User: How does a nanobody grip a site where charged side chains lie among hydrophobic patches and exposed backbone? My target is a bacterial flavin reductase family protein.

Target: MEIDPRTFRKAMGCFATGVTVATVRAADGRLGGVTISSFTSVSLDPPLVLFCLDKKASDLEVFRAGSHFAIHVLRAEQKELSIHFASSKADKWAGIAQTPGIDGTPILSHCLAVYQCKTERIHDEGDHIVLIGRIVKLDYDAGGQPLVYFRGNYAEIA

Starting nanobody: QVQLVESGGGLVQAGGSLRLSCAASRSLLSLMDVGWYRQAPGKQRELVADITTGGRTKYADSVKGRFTIARDNAKNTAYLQMNSLKPEDTAVYYCNALRLSNLNMDLWGQGTQVTVSS

Computed backbone of the complex, before any changes:
């Protein structure tokens, strides 16, 4: 039995999420950045998180090659940043302010939380990969409002 | 906000043709499957045609052979060519763009009216 792809996509949209941007730097200096809603925590001890990345993503090979990545939990005010890293622009990094994190990983400013991870494991799962990261440094803002995603579009917390 | 904008609707006599356009405000449509839906008064919205990012198309039985969906990724636009129009094609036509990928998008336009007179 096959699940209709349109039905599948609509059903997955029922699960409300935050919005993140994952970033990475490969040893040759290439930068990757992609907006992700498939982030979740995995384990406390050791401190593991994961996200899923489409094998068609233009930055796939940068994420495979990098030893570290960073997850940025976006604020409600950062919708434009979300759209930016979700788009098909050839150079996502032009005009984007960033500072070097662990192993030179690009860190975006003013996010609700930032998780700097060492890549622990990468799994091939159908048309996506799953990246497991071990958090080696984290920062978060106890205040502020998250950018929220529901039914395939941005939403607000009431 | 990323918005979808439909155009090309209007009044046409039975047997005529119209071409609907769906444009996105950002360079995102090449990453998305596009569908055209229609809704006549008092009826549920129905999918009439869709096209995947790879170009594979599907059509509702009621429009097969008469409607053609296409995309032009360079123009960030999708089209619905409607030929041999019938009064029962009268409806508001909506563009929908979907992406199940890194950020699961489900975007809708405001709709464009198509009226087919006998």

Reply: It has to cover nonpolar surface while finding partners for the polar groups it buries. In the starting model, binder Asp33, Asp50 and Asp106 form salt bridges with target Arg9, Arg6 and Lys10, respectively. CDR1 lies against target Ala86 to Ser88, and CDR3 reaches Ser37 and Tyr149. Numbering is sequential along each chain, with no antibody scheme.

All structures and outcomes here are computed, without any lab measurement. Each mutant is compared with the reference, the best design so far.

User: What happens with tyrosine in place of Leu100, in CDR3?

Reply: It outperforms the start in silico and becomes the reference. Leucine touches target Phe8, Arg9 and Met12, whereas tyrosine keeps only Arg9, and binder Asn102 gains contact with target Leu53. An aromatic ring may suit arginine's flat, charged end, though the contacts alone don't explain the gain.

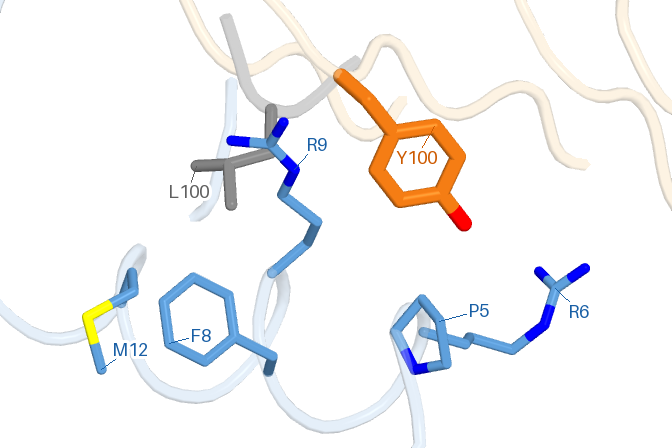
Tyrosine in place of Leu100 near target Phe8, Arg9 and Met12, with the old side chain gray, the new one orange and target residues blue. In every panel, a dashed line is a polar contact in that particular model; the discussion ignores those that don't recur across predictions.

User: And tyrosine in place of Thr53 in CDR2, with isoleucine in place of Leu103 and leucine in place of Met105 in CDR3?

Reply: This mutant underperforms badly in silico and is dropped. In the reference, Thr53 has no stable contact, Leu103 rests on target Thr35 and Tyr149, and Met105 grazes Ala86, Tyr149 and Gly152. The mutant has no reliable placement, and no single mutation can be blamed.

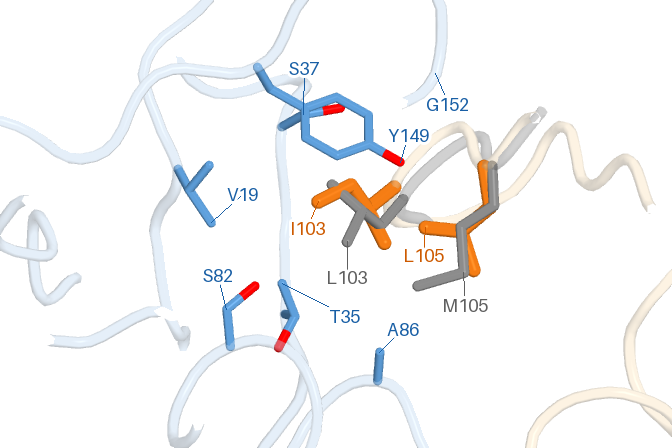
Isoleucine in place of Leu103 and leucine in place of Met105, near target Thr35, Ala86, Tyr149 and Gly152.

User: What about aspartate in place of Leu31, in CDR1?

Reply: The two are about level in silico, so leucine stays. Packing against target Ser87 and Ser88 gives way to a hydrogen bond with Ser88, apparently an even trade at this polar edge.

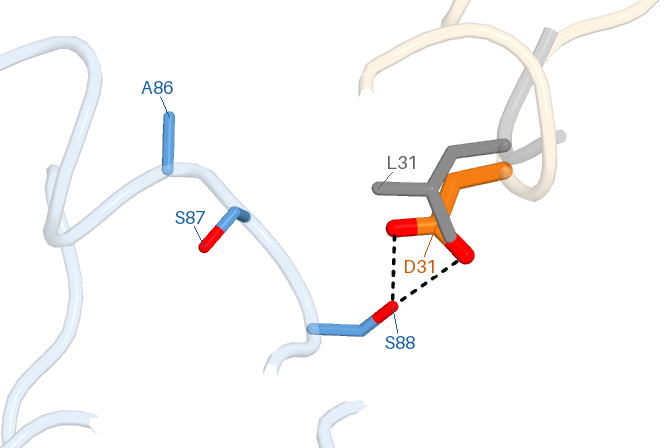
Aspartate in place of Leu31, beside target Ala86, Ser87 and Ser88.

User: How does tryptophan in place of Leu103 fare?

Reply: It underperforms in silico and is not kept. Tryptophan retains target Thr35 and Tyr149 and adds Ser82, Ile83, Ala86 and Tyr154. Binder Gln1 gains a hydrogen bond to target Glu80, but binder Val2 loses target Asn153 and Tyr154. The bulky ring may shift its neighbours, so touching more need not mean fitting better.

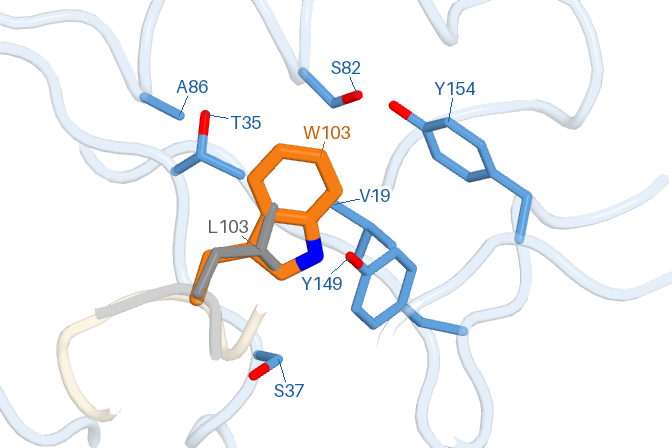
Tryptophan in place of Leu103, among target Thr35, Ser82, Ala86, Tyr149 and Tyr154.

User: Suppose we put leucine in place of Ser30 in CDR1, serine in place of Leu103 and tyrosine in place of Asn104.

Reply: That underperforms heavily in silico, and the reference stands. Ser30 brushes target Ser88, Leu103 packs against Thr35 and Tyr149, and Asn104's backbone bonds to Tyr149. No convincing complex emerges for the mutant. Losing hydrophobic cover at 103 could contribute, but that effect is not isolated.

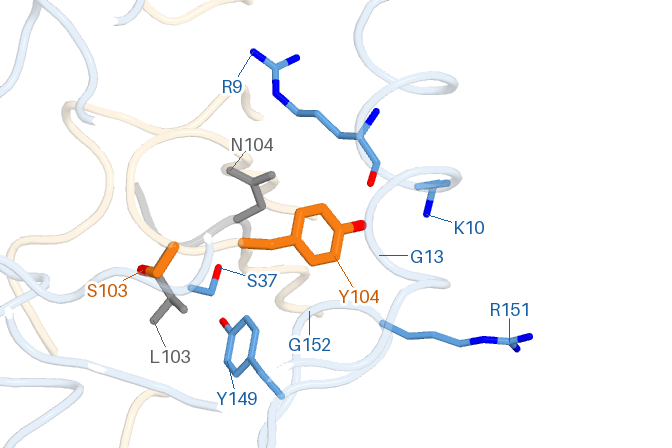
Tyrosine in place of Asn104 and serine in place of Leu103, near target Arg9, Ser37 and Tyr149.

User: What of asparagine in place of Ser30, glycine in place of Arg99 and leucine in place of Ser101?

Reply: Together they outperform the reference in silico, and all carry forward. Asn30 turns a glancing contact with target Ser88 into a hydrogen bond. Arg99's bond to the target Ala86 backbone disappears, while Gly99's backbone bonds to Arg9. Position 101 gives up a bond to target Asp54, pairs its backbone with Ser37 and Ser38, and packs against Ser38, Cys52 and His128.

Binder Leu31 also moves from target Ser88 to Asp54 and Lys56. The loops seem to reseat, with credit belonging to the set.

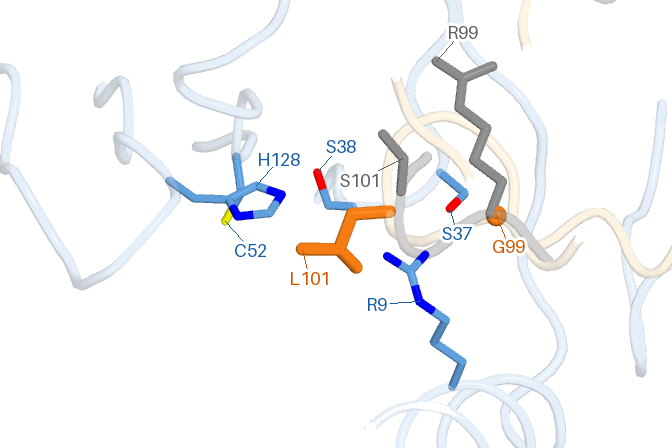
Leucine in place of Ser101 and glycine in place of Arg99 near target Arg9, Ser37, Ser38 and His128, with the old binder overlaid on the new pose.

User: And isoleucine in place of Leu103, by itself?

Reply: In silico it outperforms the reference, which it replaces. Leucine touches target Val19, Thr35, Tyr149 and Tyr154, while isoleucine rests on Ala86. Binder Asp50 and Asp106 regain salt bridges to target Arg6 and Lys10, and binder Ser27 bonds to target Ser87, though the binder's Asn30 and Tyr37 lose hydrogen bonds. Isoleucine's branched shape may let this version of the loop settle better.

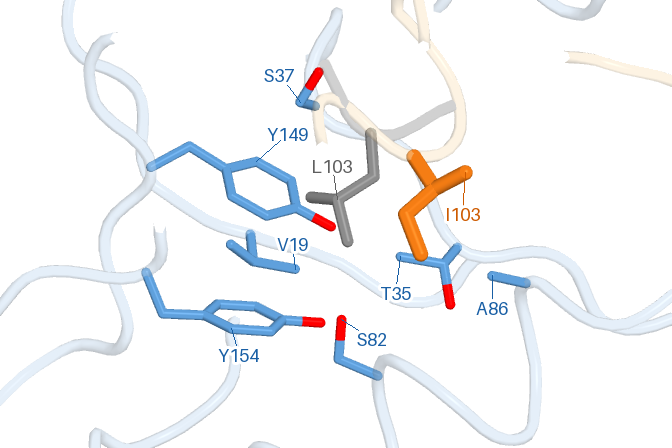
Isoleucine in place of Leu103, among target Val19, Thr35, Ala86, Tyr149 and Tyr154.

User: What does isoleucine in place of Leu98, in CDR3, do?

Reply: It roughly ties in silico, and Leu98 remains. Both pack against target Arg9 and Lys10 and bond to Arg9 through their backbone. Isoleucine loses target Arg6, and binder Ser27 loses its Ser87 bond, at little apparent cost. Either isomer seems able to cover the nonpolar stems of these basic residues.

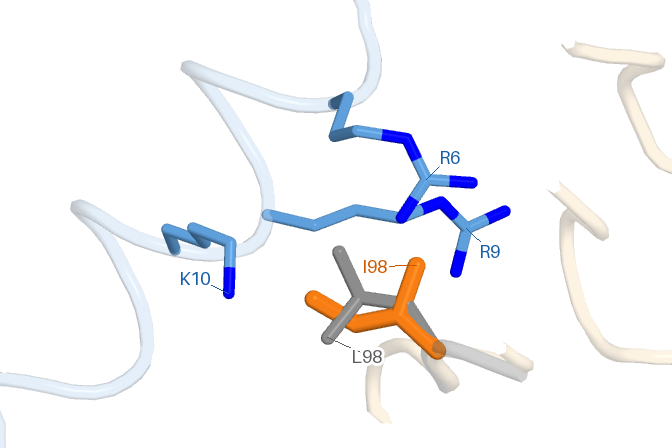
Isoleucine in place of Leu98, against target Arg6, Arg9 and Lys10.

User: How about arginine in place of Gly35 in CDR1, phenylalanine in place of Tyr100 and alanine in place of Leu101?

Reply: The combination underperforms by a wide margin in silico and is discarded. In the reference, Gly35 just reaches target Arg6, Tyr100 packs against Phe8, Arg9, Met12 and His128, and Leu101 holds Ser37, Ser38 and His128. The mutant cannot be placed with confidence. Charge repulsion near target Arg6 or lost packing are possible causes.

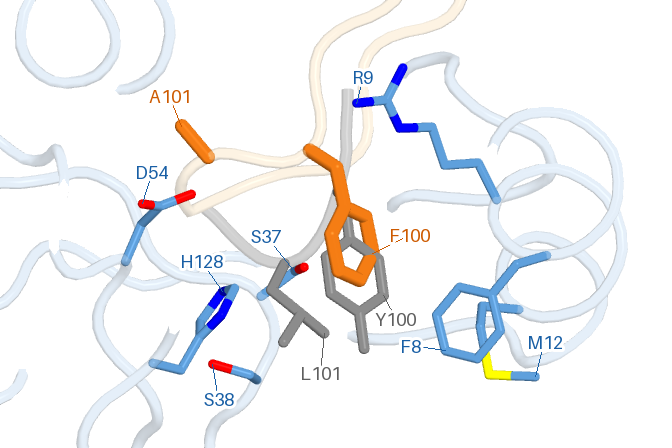
Phenylalanine in place of Tyr100 and alanine in place of Leu101, near target Phe8, Arg9, Met12, Ser38 and His128.

User: What about tyrosine in place of Gly99?

Reply: It underperforms sharply in silico, so glycine stays. Glycine's backbone bonds to target Arg9, whereas tyrosine yields no dependable pose. Arginine fitted here earlier, so any shortage of room probably belongs to the reseated loop.

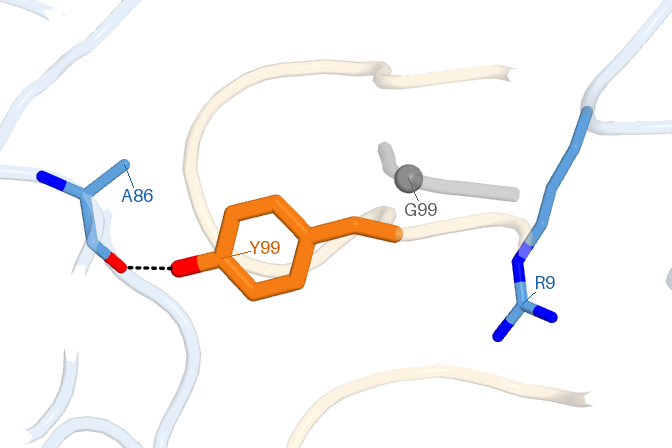
Tyrosine in place of Gly99, near target Arg9 and Ala86.

User: And isoleucine in place of Leu28 in CDR1, with tyrosine in place of Asn96 at the base of CDR3?

Reply: The pair greatly underperforms in silico, and neither is kept. Leu28 only skims target Ala86, while Asn96 hydrogen-bonds to Arg6. The mutant's placement is uncertain. A large ring might disrupt that polar contact, but the mutations cannot be separated.

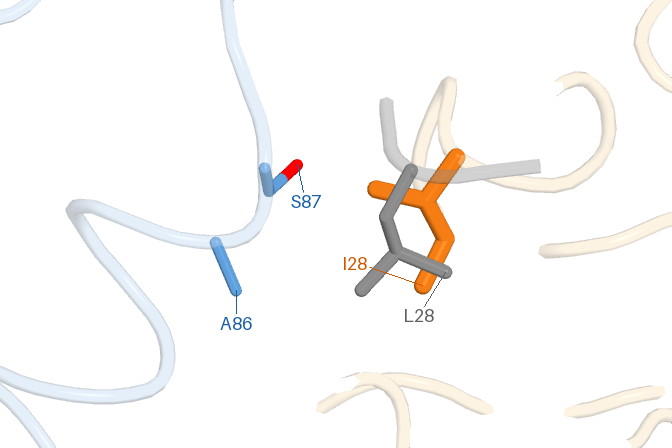
Isoleucine in place of Leu28, beside target Ala86 and Ser87.

User: What happens with valine in place of Asn104?

Reply: In silico this mutant underperforms severely, leaving the reference unchanged. Asparagine lies against target Tyr149, and with valine no trustworthy complex is predicted. Asparagine may support a backbone turn that branched valine resists, though its contact alone doesn't explain the loss.

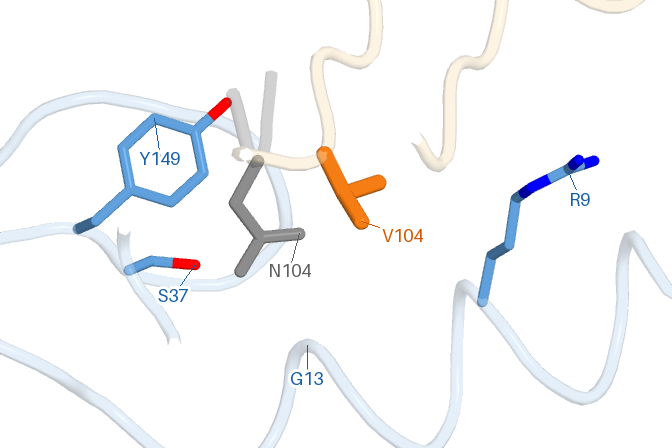
Valine in place of Asn104, near target Arg9, Gly13, Ser37 and Tyr149.

User: And serine in place of Gly99?

Reply: Serine underperforms steeply in silico and is rejected. The backbone bond to target Arg9 fades to a faint touch. Binder Asp33 loses packing on that arginine and binder Leu31 leaves target Asp54, despite new contacts from the binder's Asn30 and Asn102. Taken with the tyrosine result, this suggests the present loop needs glycine's tiny size or backbone freedom.

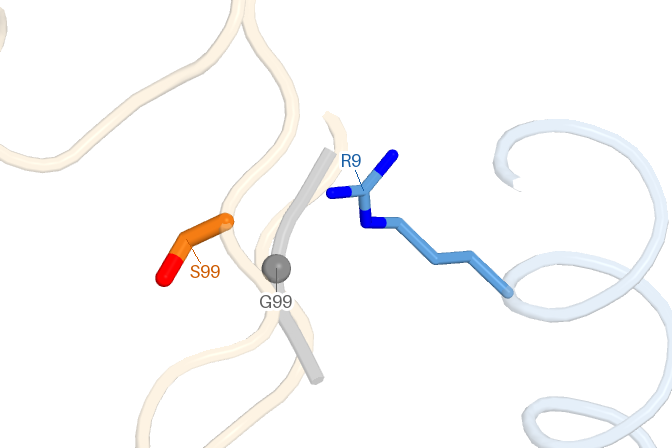
Serine in place of Gly99, beside target Arg9.

User: What about tyrosine in place of Thr53 with leucine in place of Met105?

Reply: This pair outperforms the reference in silico and is adopted. Threonine scarcely reaches target Arg9 and Lys56, whereas tyrosine hydrogen-bonds to Asp54 and Asp127 and packs against Asp54 and Lys56. Leu105 keeps methionine's contact with target Tyr154 and adds Tyr149 and Asn153. Either mutation could drive the gain.

With Ile103, these are the very mutations that fared badly earlier. The intervening changes at binder positions 30, 99 and 101 appear to alter what fits.

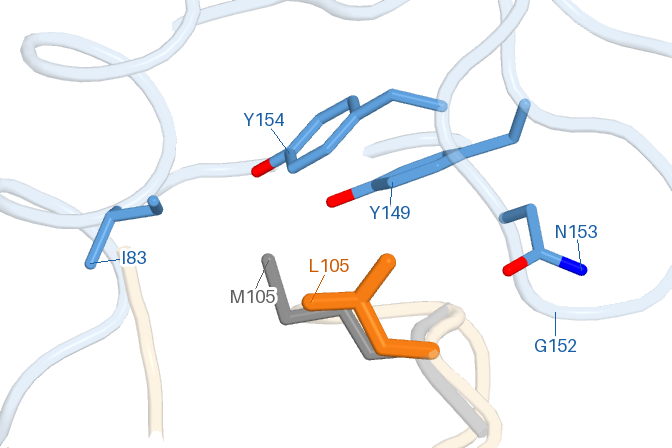
Leucine in place of Met105, near target Tyr149, Asn153 and Tyr154.

User: And methionine in place of Leu31, with glutamate in place of Asp50 in CDR2?

Reply: They underperform in silico and are not retained. Methionine keeps target Asp54 and Lys56 but loses Ala57. Glutamate preserves the Arg6 salt bridge and no longer sits close to the target's like-charged Asp4. However, binder Asp33, Thr52 and Leu98 lose packing on target Arg9, Pro5 and Lys10, respectively, which may outweigh small gains elsewhere.

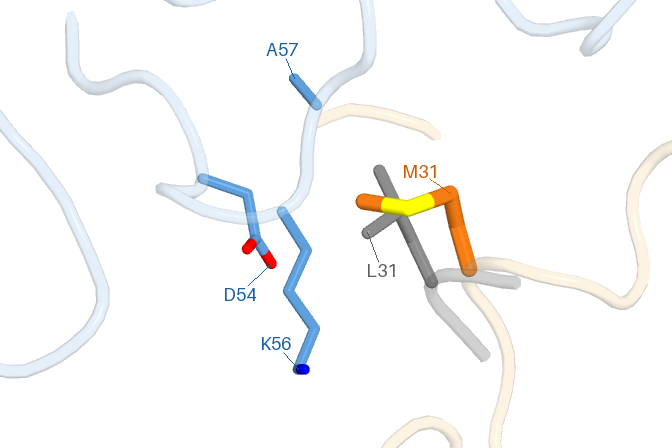
Methionine in place of Leu31, beside target Asp54, Lys56 and Ala57.

User: Which design comes out best?

Reply: The one carrying Asn30, Tyr53, Gly99, Tyr100, Leu101, Ile103 and Leu105. It far outperforms the start in silico and has a confidently predicted interface, though real binding is unknown.

Final nanobody: QVQLVESGGGLVQAGGSLRLSCAASRSLLNLMDVGWYRQAPGKQRELVADITYGGRTKYADSVKGRFTIARDNAKNTAYLQMNSLKPEDTAVYYCNALGYLNINLDLWGQGTQVTVSS

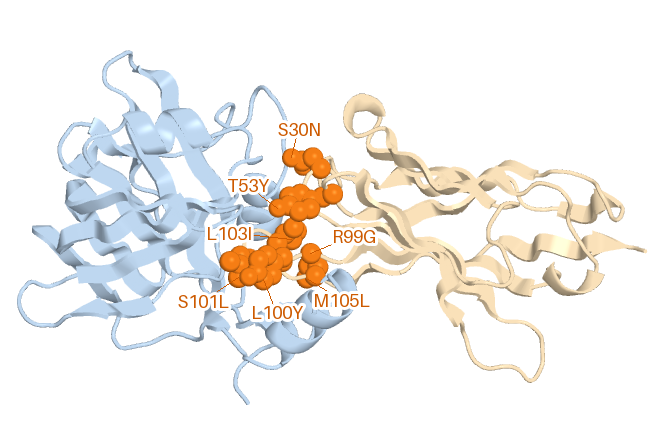
The whole final complex, with the target pale blue, the binder pale orange and side chains that differ from the start as orange spheres.

User: So what does this target want from a binder?

Reply: The predictions favor complementary charges around a closely fitted CDR3. Binder Asp33, Asp50 and Asp106 meet target Arg9, Arg6 and Lys10, while binder Arg26, Arg56 and Lys58 meet target Glu80, Glu2 and Asp4.

Within CDR3, they favor leucine or isoleucine at 98, glycine at 99 and tyrosine at 100, all around target Arg9. Binder Leu101 pairs its backbone with target Ser37, Ile103 rests on Ala86, and Asn104 and Leu105 cover Tyr149. In CDR2, Tyr53 offers a ring and a hydroxyl to the patch around target Asp54.

The predictions argue against replacing Gly99 in this loop, tryptophan at 103 and valine at 104. They also caution against judging a mutation by added contacts alone, or apart from the loop that carries it.